Student: How does a nanobody grip a surface where oily side chains lie among acidic and basic ones? Burying the first kind tends to help, while burying a charge without a partner is costly. My target is the ribonuclease P protein component from the Parcubacteria group.

Target sequence: MFKKSERVTKREFTDFFATGKRHHFPLCSIITLPFPKRKVAVVVSKKVVKSAVKRNLIKRRVFAVLHNELSSSNYKGVLLVIVKPAFATLSRKQAAEEFRSIIAQVIKSA

Starting nanobody: QVQLVESGGGLVQAGGSLRLSCAASGFTDNKYFAHWYRQAPGKEREWVAAITPSGSSTHYADSVKGRFTISRDNAKNTVYLQMNSLKPEDTAVYYCNVVKVPGRGTYIEYWGQGTQVTVSA

This is the structural model for those sequences.
């Protein structure tokens, strides 16, 4: 579980989004930036799914995978996840497996 | 040519205050993250504070939180470190560091030459 201090605030999100390195995948876009602390955000827009309940569910699932992968690698830095509509077309298990693979790949290249 | 020049260091008694400045020249914009680092004799360089390009967010090492304040004046391309309640353990060379991330997935890092801060008991 990410601490509140590890969550990107609304105020700083714009700076991180505008300046970070972009990684594009079918399920999501990921923005990374060197930074002395671990800072994360997950964005799920209405374009992915109209139901707010389902958007929050997707956010929780993505945060859980992020927490496992970033903690096991001792990752430090900014990492923003922008979920794409294709994420919602996959089963819970398929989405989690593909997303975990994506994060592992980004950590190695970051 | 990008250049970072720190100033404002010096000798101060414990409990005193200093304000460091980092003048950033040669940048075409203010879209860069700024940091302060410090290195005490015989120790590794350690991170002190960070500020986002717009100044929207600041971050601090635990050892300085509540005593130091990072800020920036984007009209002057200058970054500041206000240091209050100084302690002898704050004695170090303080370095300004700027990080830009161009769109190709690499980042460019710039460092100043440093300014000495000495805090006497």
């Amino acid at each position: 579980m990410f601490k509140k201090s590890e969550r990107v605030t609304k105020r700083e999100f714009t700076d991180f989004f505008a300046t970070g390195k972009r990684h594009h995948f079918p399920l999501c876009s990921i923005i990374t930036l060197p930074f002395p602390k671990r800072k994360v955000a997950v964005v799920v827009s209405k374009k992915v799914v109209k139901s707010a309940v389902k958007r929050n569910l997707i956010k929780r699932r993505v945060f859980a995978v992020l927490h496992n992968e970033l903690s096991s690698s001792n990752y430090k830095g900014v990492l923003l996840v922008i979920v794409k509509p294709a994420f919602a077309t996959l089963s819970r298990k398929q989405a989690a497996e593909e997303f975990r693979s994506i994060i592992a790949q980004v950590i190695k290249s970051a | 040519q990008v250049q970072l020049v720190e100033s404002g260091g010096g000798l101060v008694q414990a409990g005193g205050s200093l304000r460091l400045s980092c003048a950033a020249s040669g940048f075409t914009d203010n879209k860069y993250f700024a940091h302060w680092y410090r290195q005490a004799p015989g120790k590794e360089r350690e991170w002190v504070a960070a500020i986002t390009p717009s100044g929207s967010s600041t971050h601090y090492a635990d050892s300085v939180k509540g005593r130091f304040t990072i800020s920036r004046d984007n009209a002057k391309n200058t970054v500041y470190l206000q240091m209050n309640s100084l302690k002898p353990e704050d004695t170090a060379v303080y370095y300004c560091n700027v990080v830009k991330v161009p769109g190709r997935g690499t980042y460019i890092e710039y460092w100043g030459q440093g300014t000495q801060v000495t805090v006497s008991a």

Tutor: The structures and changes in binding we discuss all come from computer prediction, with no laboratory measurement behind them. Numbering runs sequentially along each chain, without an antibody scheme.

At the start, the binder's CDR2 faces R11, E12 and D15 on a target helix. Binder F33, in CDR1, lies against target D15, F16, T19 and L33. The target loop from P34 to K37 meets all three CDRs and the framework.

Student: What does the binder substitution T52->S do in CDR2?

Tutor: Predicted binding improves greatly, making this the current lead. Serine lacks threonine's methyl group but keeps its packing and hydrogen bond with target D15. Binder S54 loses its bonds to D15, and F33 leaves target T19, while CDR3 gains contacts with target K21, T32 and P34. Removing the methyl may let the binder settle differently.

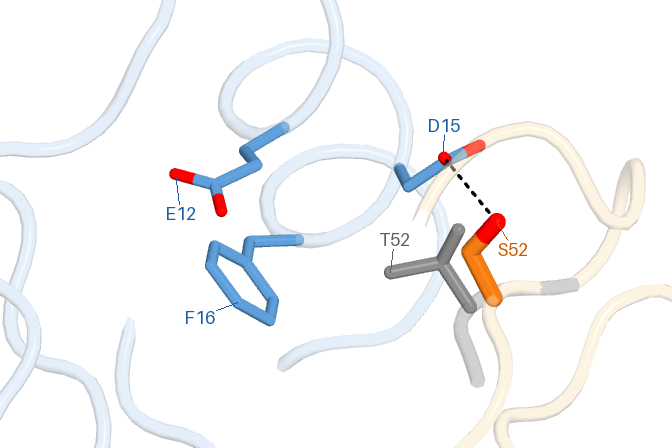
T52->S near target E12, D15 and F16, with the old side chain gray, the new one orange and target residues blue. In every panel, a dashed line is a polar contact in that particular model; the text follows the consensus of the predictions, so the two can differ.

Student: And S56->V + S57->P, further along CDR2?

Tutor: The pair ranks far worse. Binder S56 rested on target R11, and S57 grazed R11 and E12; now no reliable pose emerges. Proline restricts the backbone and valine adds a branch, so either could distort the turn.

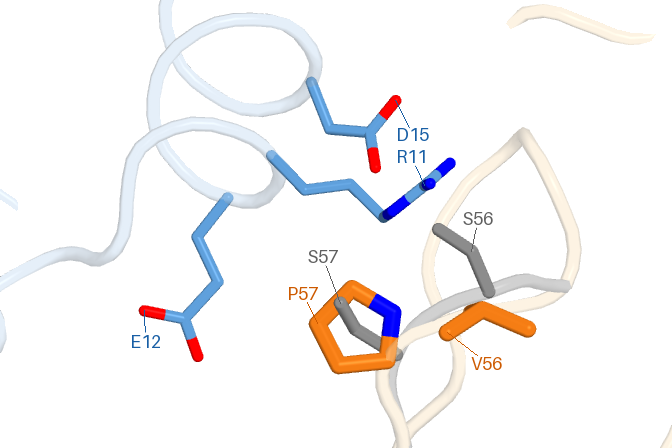
S56->V + S57->P overlaid on the earlier pose, by target R11, E12 and D15.

Student: What about S56->A alone?

Tutor: Predicted binding is essentially unchanged, so the lead keeps serine. Alanine rests against target R11 just as serine does, suggesting the hydroxyl adds little.

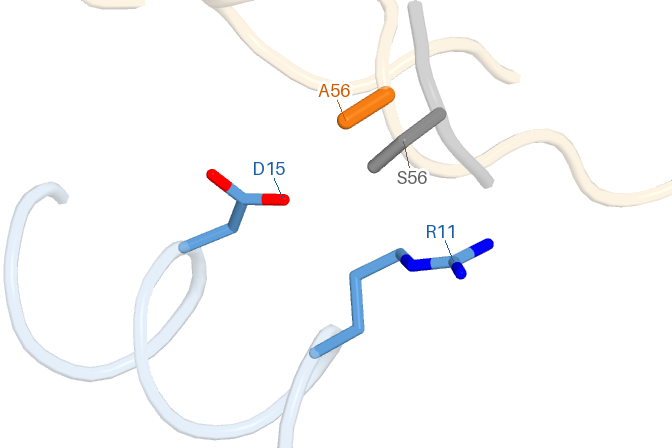
S56->A beside target R11 and D15.

Student: How does H59->Q + Y107->F fare, in CDR2 and CDR3?

Tutor: It is strongly disfavored by the calculation. Binder H59 lay against target F35, while Y107 touched target K21, L33 and P34 and hydrogen-bonded to T32. The variant has no dependable placement. A ring and a hydroxyl disappear together, so I cannot separate their effects.

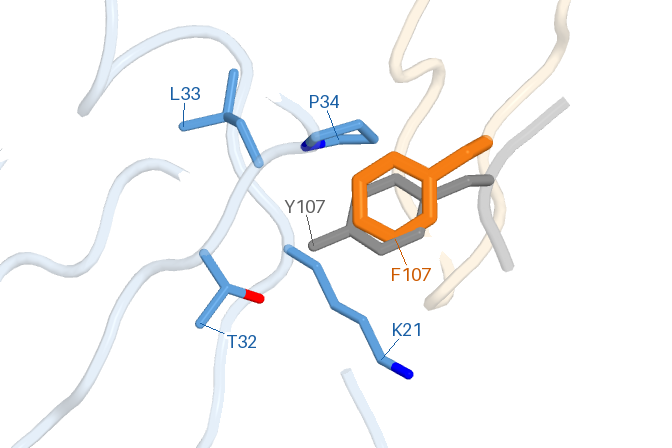
Y107->F with target K21, T32, L33 and P34.

Student: What happens with S54->N in CDR2?

Tutor: Predicted binding falls sharply. Serine only brushed target D15; asparagine makes no lasting contact, and the binder shifts. So faint an original contact does not explain the drop, though the loop may prefer a small residue here.

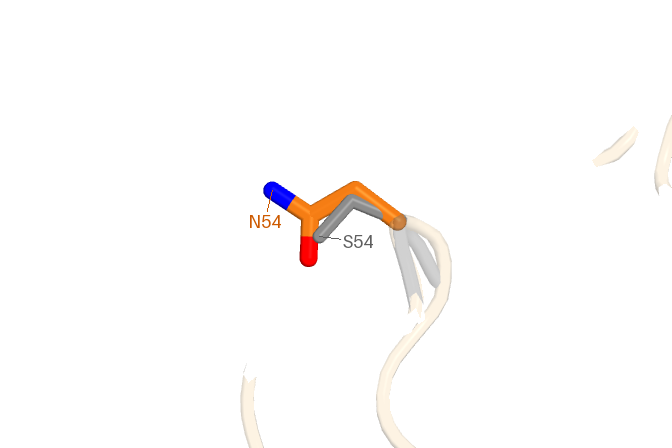
S54->N with the old binder overlaid on the new pose, where no target residue is close enough to draw.

Student: Suppose we add a charge with S57->E?

Tutor: It ranks about level and is not kept. Where serine hardly reached the target, glutamate forms a salt bridge with R11 but also approaches the negative E12. Binder S52 loses its hold on target D15 too, so gains and costs plausibly cancel.

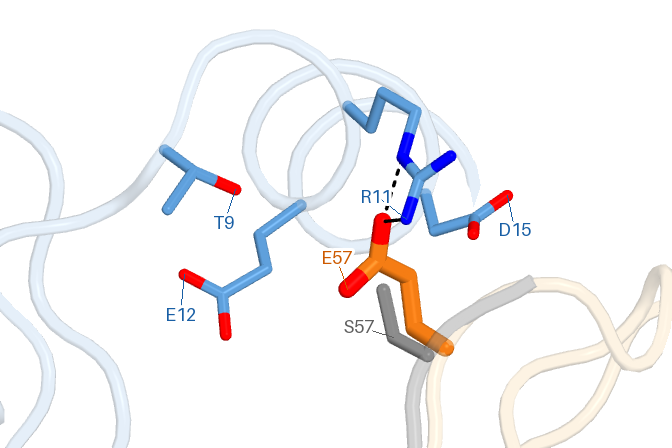
S57->E near target R11, E12 and D15.

Student: And F33->K in CDR1?

Tutor: This is predicted to impair binding severely. The binder's ring lay among target D15, F16, L33 and F35, and with lysine the model finds no convincing pose. Although D15 offers an opposite charge, this mostly oily patch probably suits a ring better.

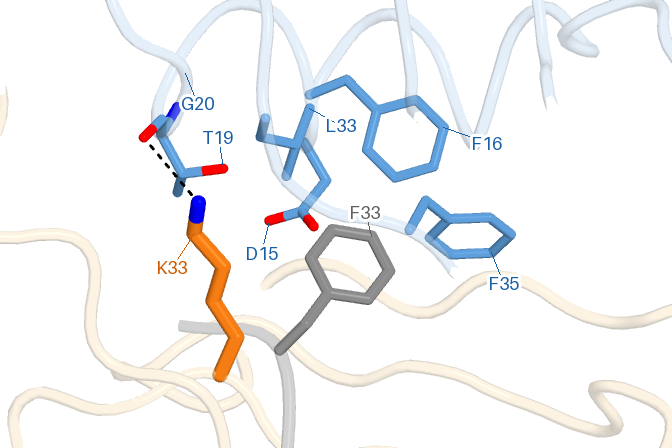
F33->K among target D15, F16, L33 and F35.

Student: What of P53->H + G105->S, in CDR2 and CDR3?

Tutor: They rank much worse. Binder P53 sat against target D15, and the G105 backbone hydrogen-bonded to target K21. In a different pose, histidine has no stable partner and serine meets target I82. Proline and glycine both shape loops, so either loss could be responsible.

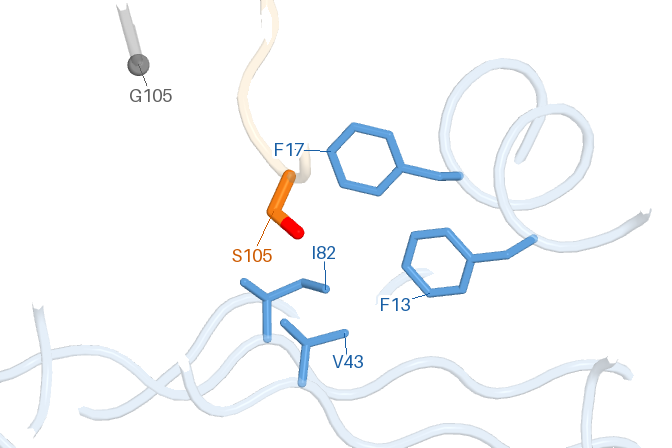
G105->S near target F13, F17, V43 and I82, with the old binder overlaid on the new pose.

Student: Then G105->I by itself?

Tutor: Predicted binding is reduced. Glycine's bond to target K21 gives way to isoleucine packing against target F13, F17, V43 and I82, again in another pose. These oily contacts apparently fail to repay the loss of the earlier arrangement.

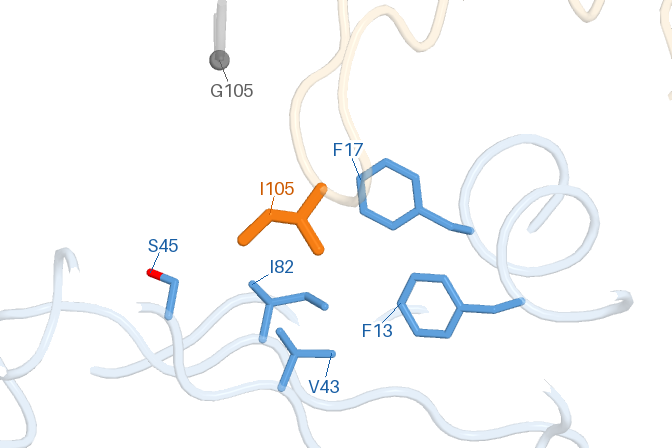
G105->I by target F13, F17, V43 and I82, with the old binder overlaid on the new pose.

Student: How about K31->R + H59->F, in CDR1 and CDR2?

Tutor: The calculation strongly favors this round, and both substitutions enter the lead. Lysine skimmed target T19, and arginine only skims A18 and T19. Phenylalanine keeps histidine's contact with target F35 and adds packing against E12. A less polar ring beside F35 is an appealing explanation, but neither substitution is tested alone.

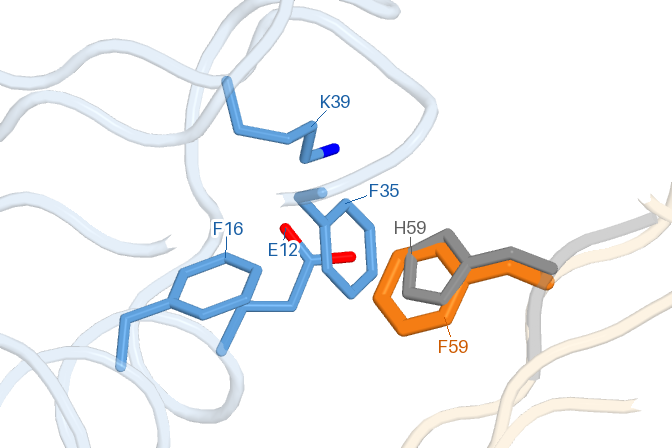
H59->F beside target E12, F16 and F35.

Student: What does P102->S + Y107->P do to CDR3?

Tutor: It ranks better, and both are carried forward. Binder position 102 has no steady target contact before or after. In the lead going into this round, Y107 packs only on target P34, and proline does the same. The new feature is a backbone-to-backbone hydrogen bond from binder G103 to target R22. Moving the proline may reshape the loop to allow it.

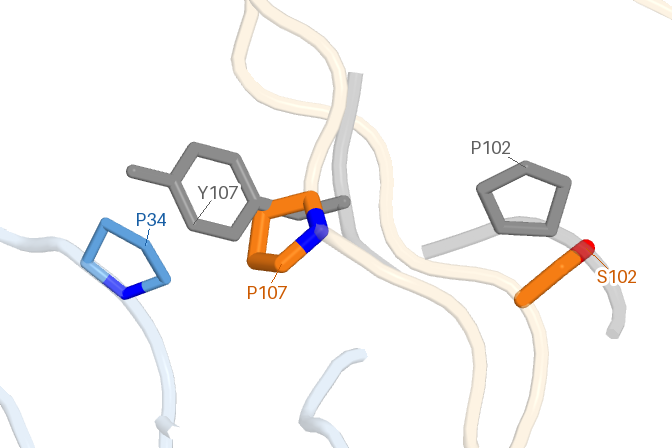
P102->S + Y107->P with target P34.

Student: And F59->R + G103->L?

Tutor: Predicted binding is greatly reduced, with no trustworthy pose. Arginine replaces the ring against target E12 and F35, while leucine replaces the glycine bonded to target R22. Lost packing or a constrained backbone could each account for it.

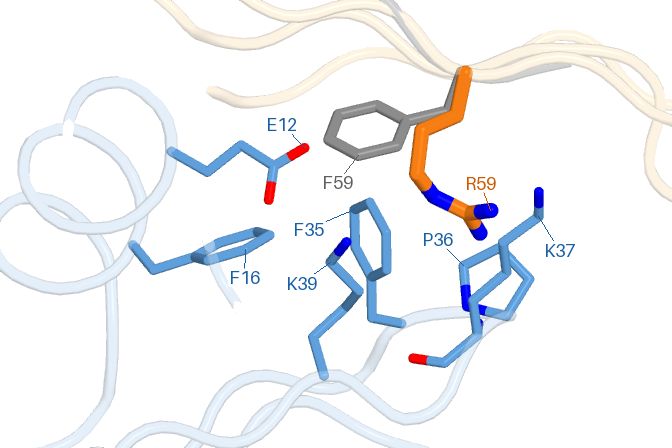
F59->R overlaid on the earlier pose, near target E12, F35 and K39.

Student: What comes of F33->Y + S56->F?

Tutor: The pair is disfavored. Tyrosine retains the contacts with target D15, F16, L33 and F35, and phenylalanine, like serine, meets target R11. Binder S54 even regains a hydrogen bond to D15. The contacts leave this decline unexplained.

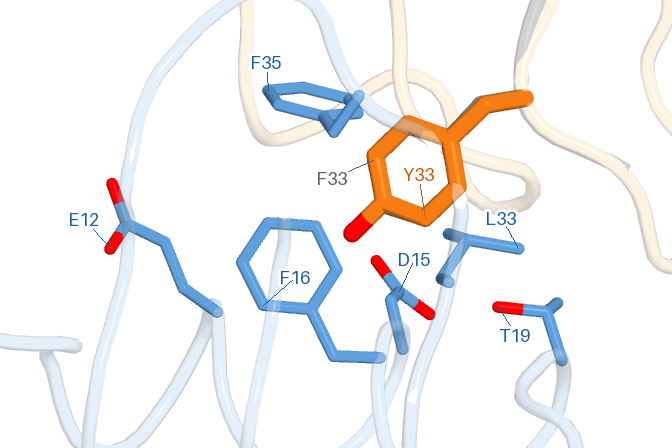
F33->Y among target D15, F16, L33 and F35.

Student: How does F33->G + G105->K compare with the current lead?

Tutor: It ranks far below it, and the binder cannot be placed with confidence. Glycine removes the ring from the patch around target F16. Lysine adds a positive charge where binder G105 lightly touched target K21, itself positive. Both could hurt.

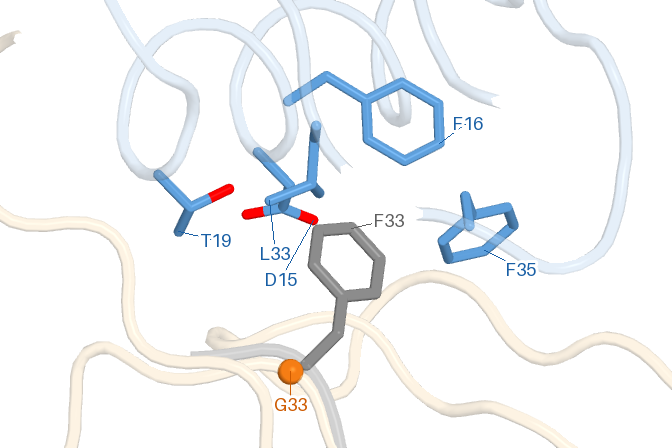
F33->G overlaid on the earlier pose, by target D15, F16, L33 and F35.

Student: What about H35->S + A50->V, in CDR1 and CDR2?

Tutor: Predicted binding is reduced. Binder H35 covered target F35 and P36, whereas serine holds neither. Valine extends alanine's contact with target F35 to P36, and binder F59 reaches target K37, but the bond between binder G103 and target R22 disappears. The added packing seems insufficient compensation.

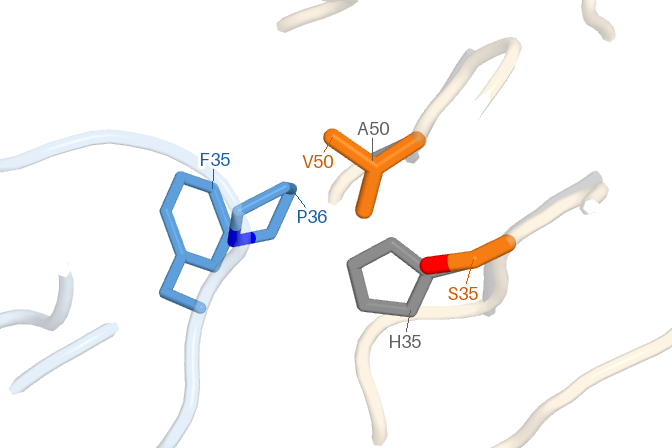
H35->S + A50->V against target F35 and P36.

Student: And H35->N + F59->M?

Tutor: That is heavily disfavored. Asparagine only grazes target F35 and P36, where histidine packed. Methionine keeps phenylalanine's contact with target F35 but loses E12, and binder G103 again loses target R22. Replacing both rings probably loosens the fit.

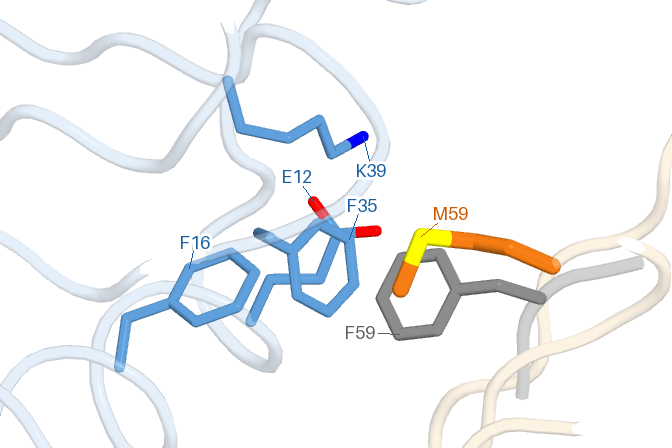
F59->M near target E12, F16 and F35.

Student: What does the model make of F33->L + V101->W?

Tutor: It predicts much weaker binding and settles on no clear pose. Leucine is oily but lacks the flat ring that met target F16 and F35. In CDR3, tryptophan may crowd the spot where valine touched target G20 and K21. The blame cannot be divided.

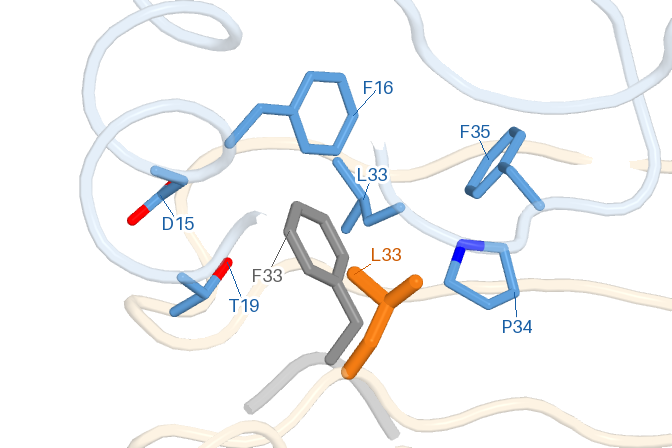
F33->L by target D15, F16, L33 and F35.

Student: How about Y32->F + H35->L in CDR1?

Tutor: The ranking hardly moves, and the lead stands. Either ring at binder position 32 just brushes target T19. Leucine gives up histidine's contact with target F35 but keeps P36. Since the serine and asparagine variants both lost firm contact with P36, enough bulk to reach it may be what matters.

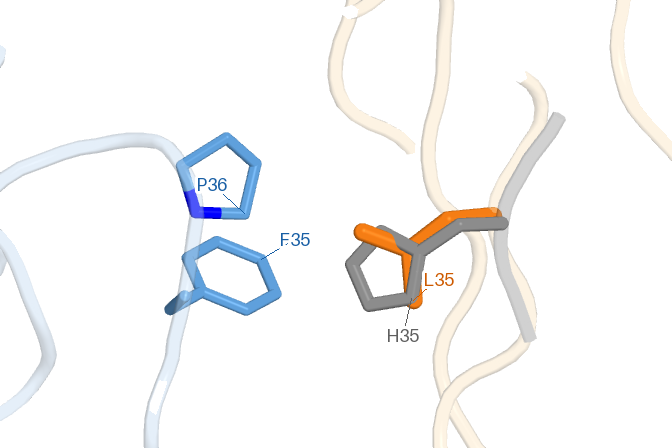
H35->L beside target F35 and P36.

Student: And R104->Y in CDR3?

Tutor: Predicted binding stays about the same, so arginine remains. It made glancing contact with target K21, R22 and H24, while tyrosine packs against R22 and H24 and hydrogen-bonds to H24. Those extra contacts bring no clear benefit.

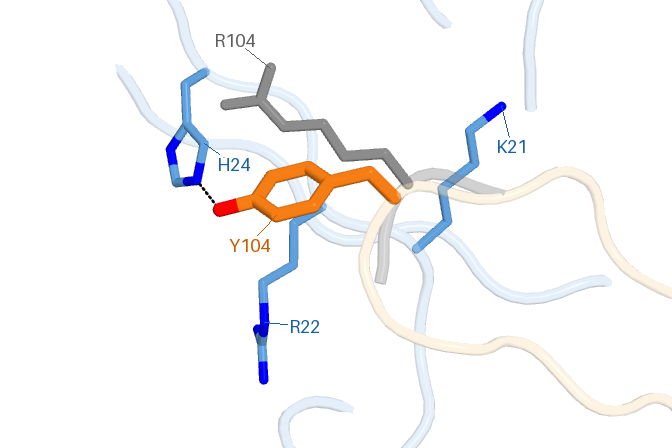
R104->Y near target K21, R22 and H24.

Student: Which design comes out best overall?

Tutor: The one carrying K31->R + T52->S + H59->F + P102->S + Y107->P. It ranks far above the start, with a confidently predicted interface.

Final nanobody: QVQLVESGGGLVQAGGSLRLSCAASGFTDNRYFAHWYRQAPGKEREWVAAISPSGSSTFYADSVKGRFTISRDNAKNTVYLQMNSLKPEDTAVYYCNVVKVSGRGTPIEYWGQGTQVTVSA

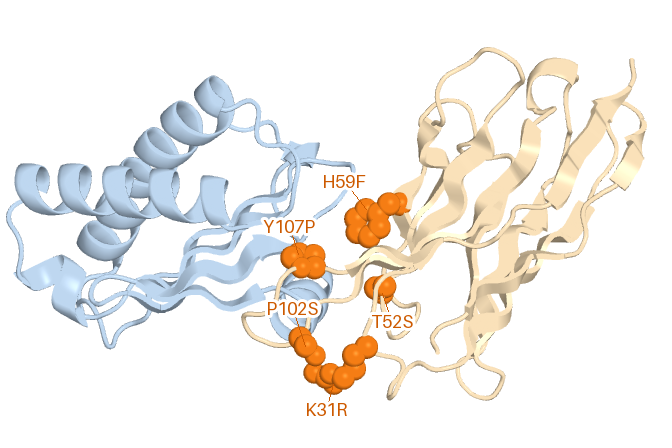
The whole final complex, with the target pale blue, the binder pale orange and side chains that differ from the start as orange spheres.

Student: So what does this target want from a binder?

Tutor: The predictions favor phenylalanine at binder positions 33 and 59, both against target F35, with the first also covering F16 and L33. Every variant replacing F33 ranks lower, though only lysine is tested alone. Position 35 appears to need enough bulk to reach target P36, as histidine or leucine has. Framework W47 and Y60 support that same target loop.

Near target D15, the calculation favors small serines at binder positions 52 and 54, with P53 retained between them. In CDR3, it favors S102 and P107 as a pair, in a loop that packs on target P34 and bonds to the R22 backbone through G103.

The predictions argue against a charge at binder position 33 and against replacing G105, where every variant changes or loses the pose. They also give little reason to chase salt bridges or hydrogen bonds at the rim, where new contacts from positions 57 and 104 leave the ranking about where it was.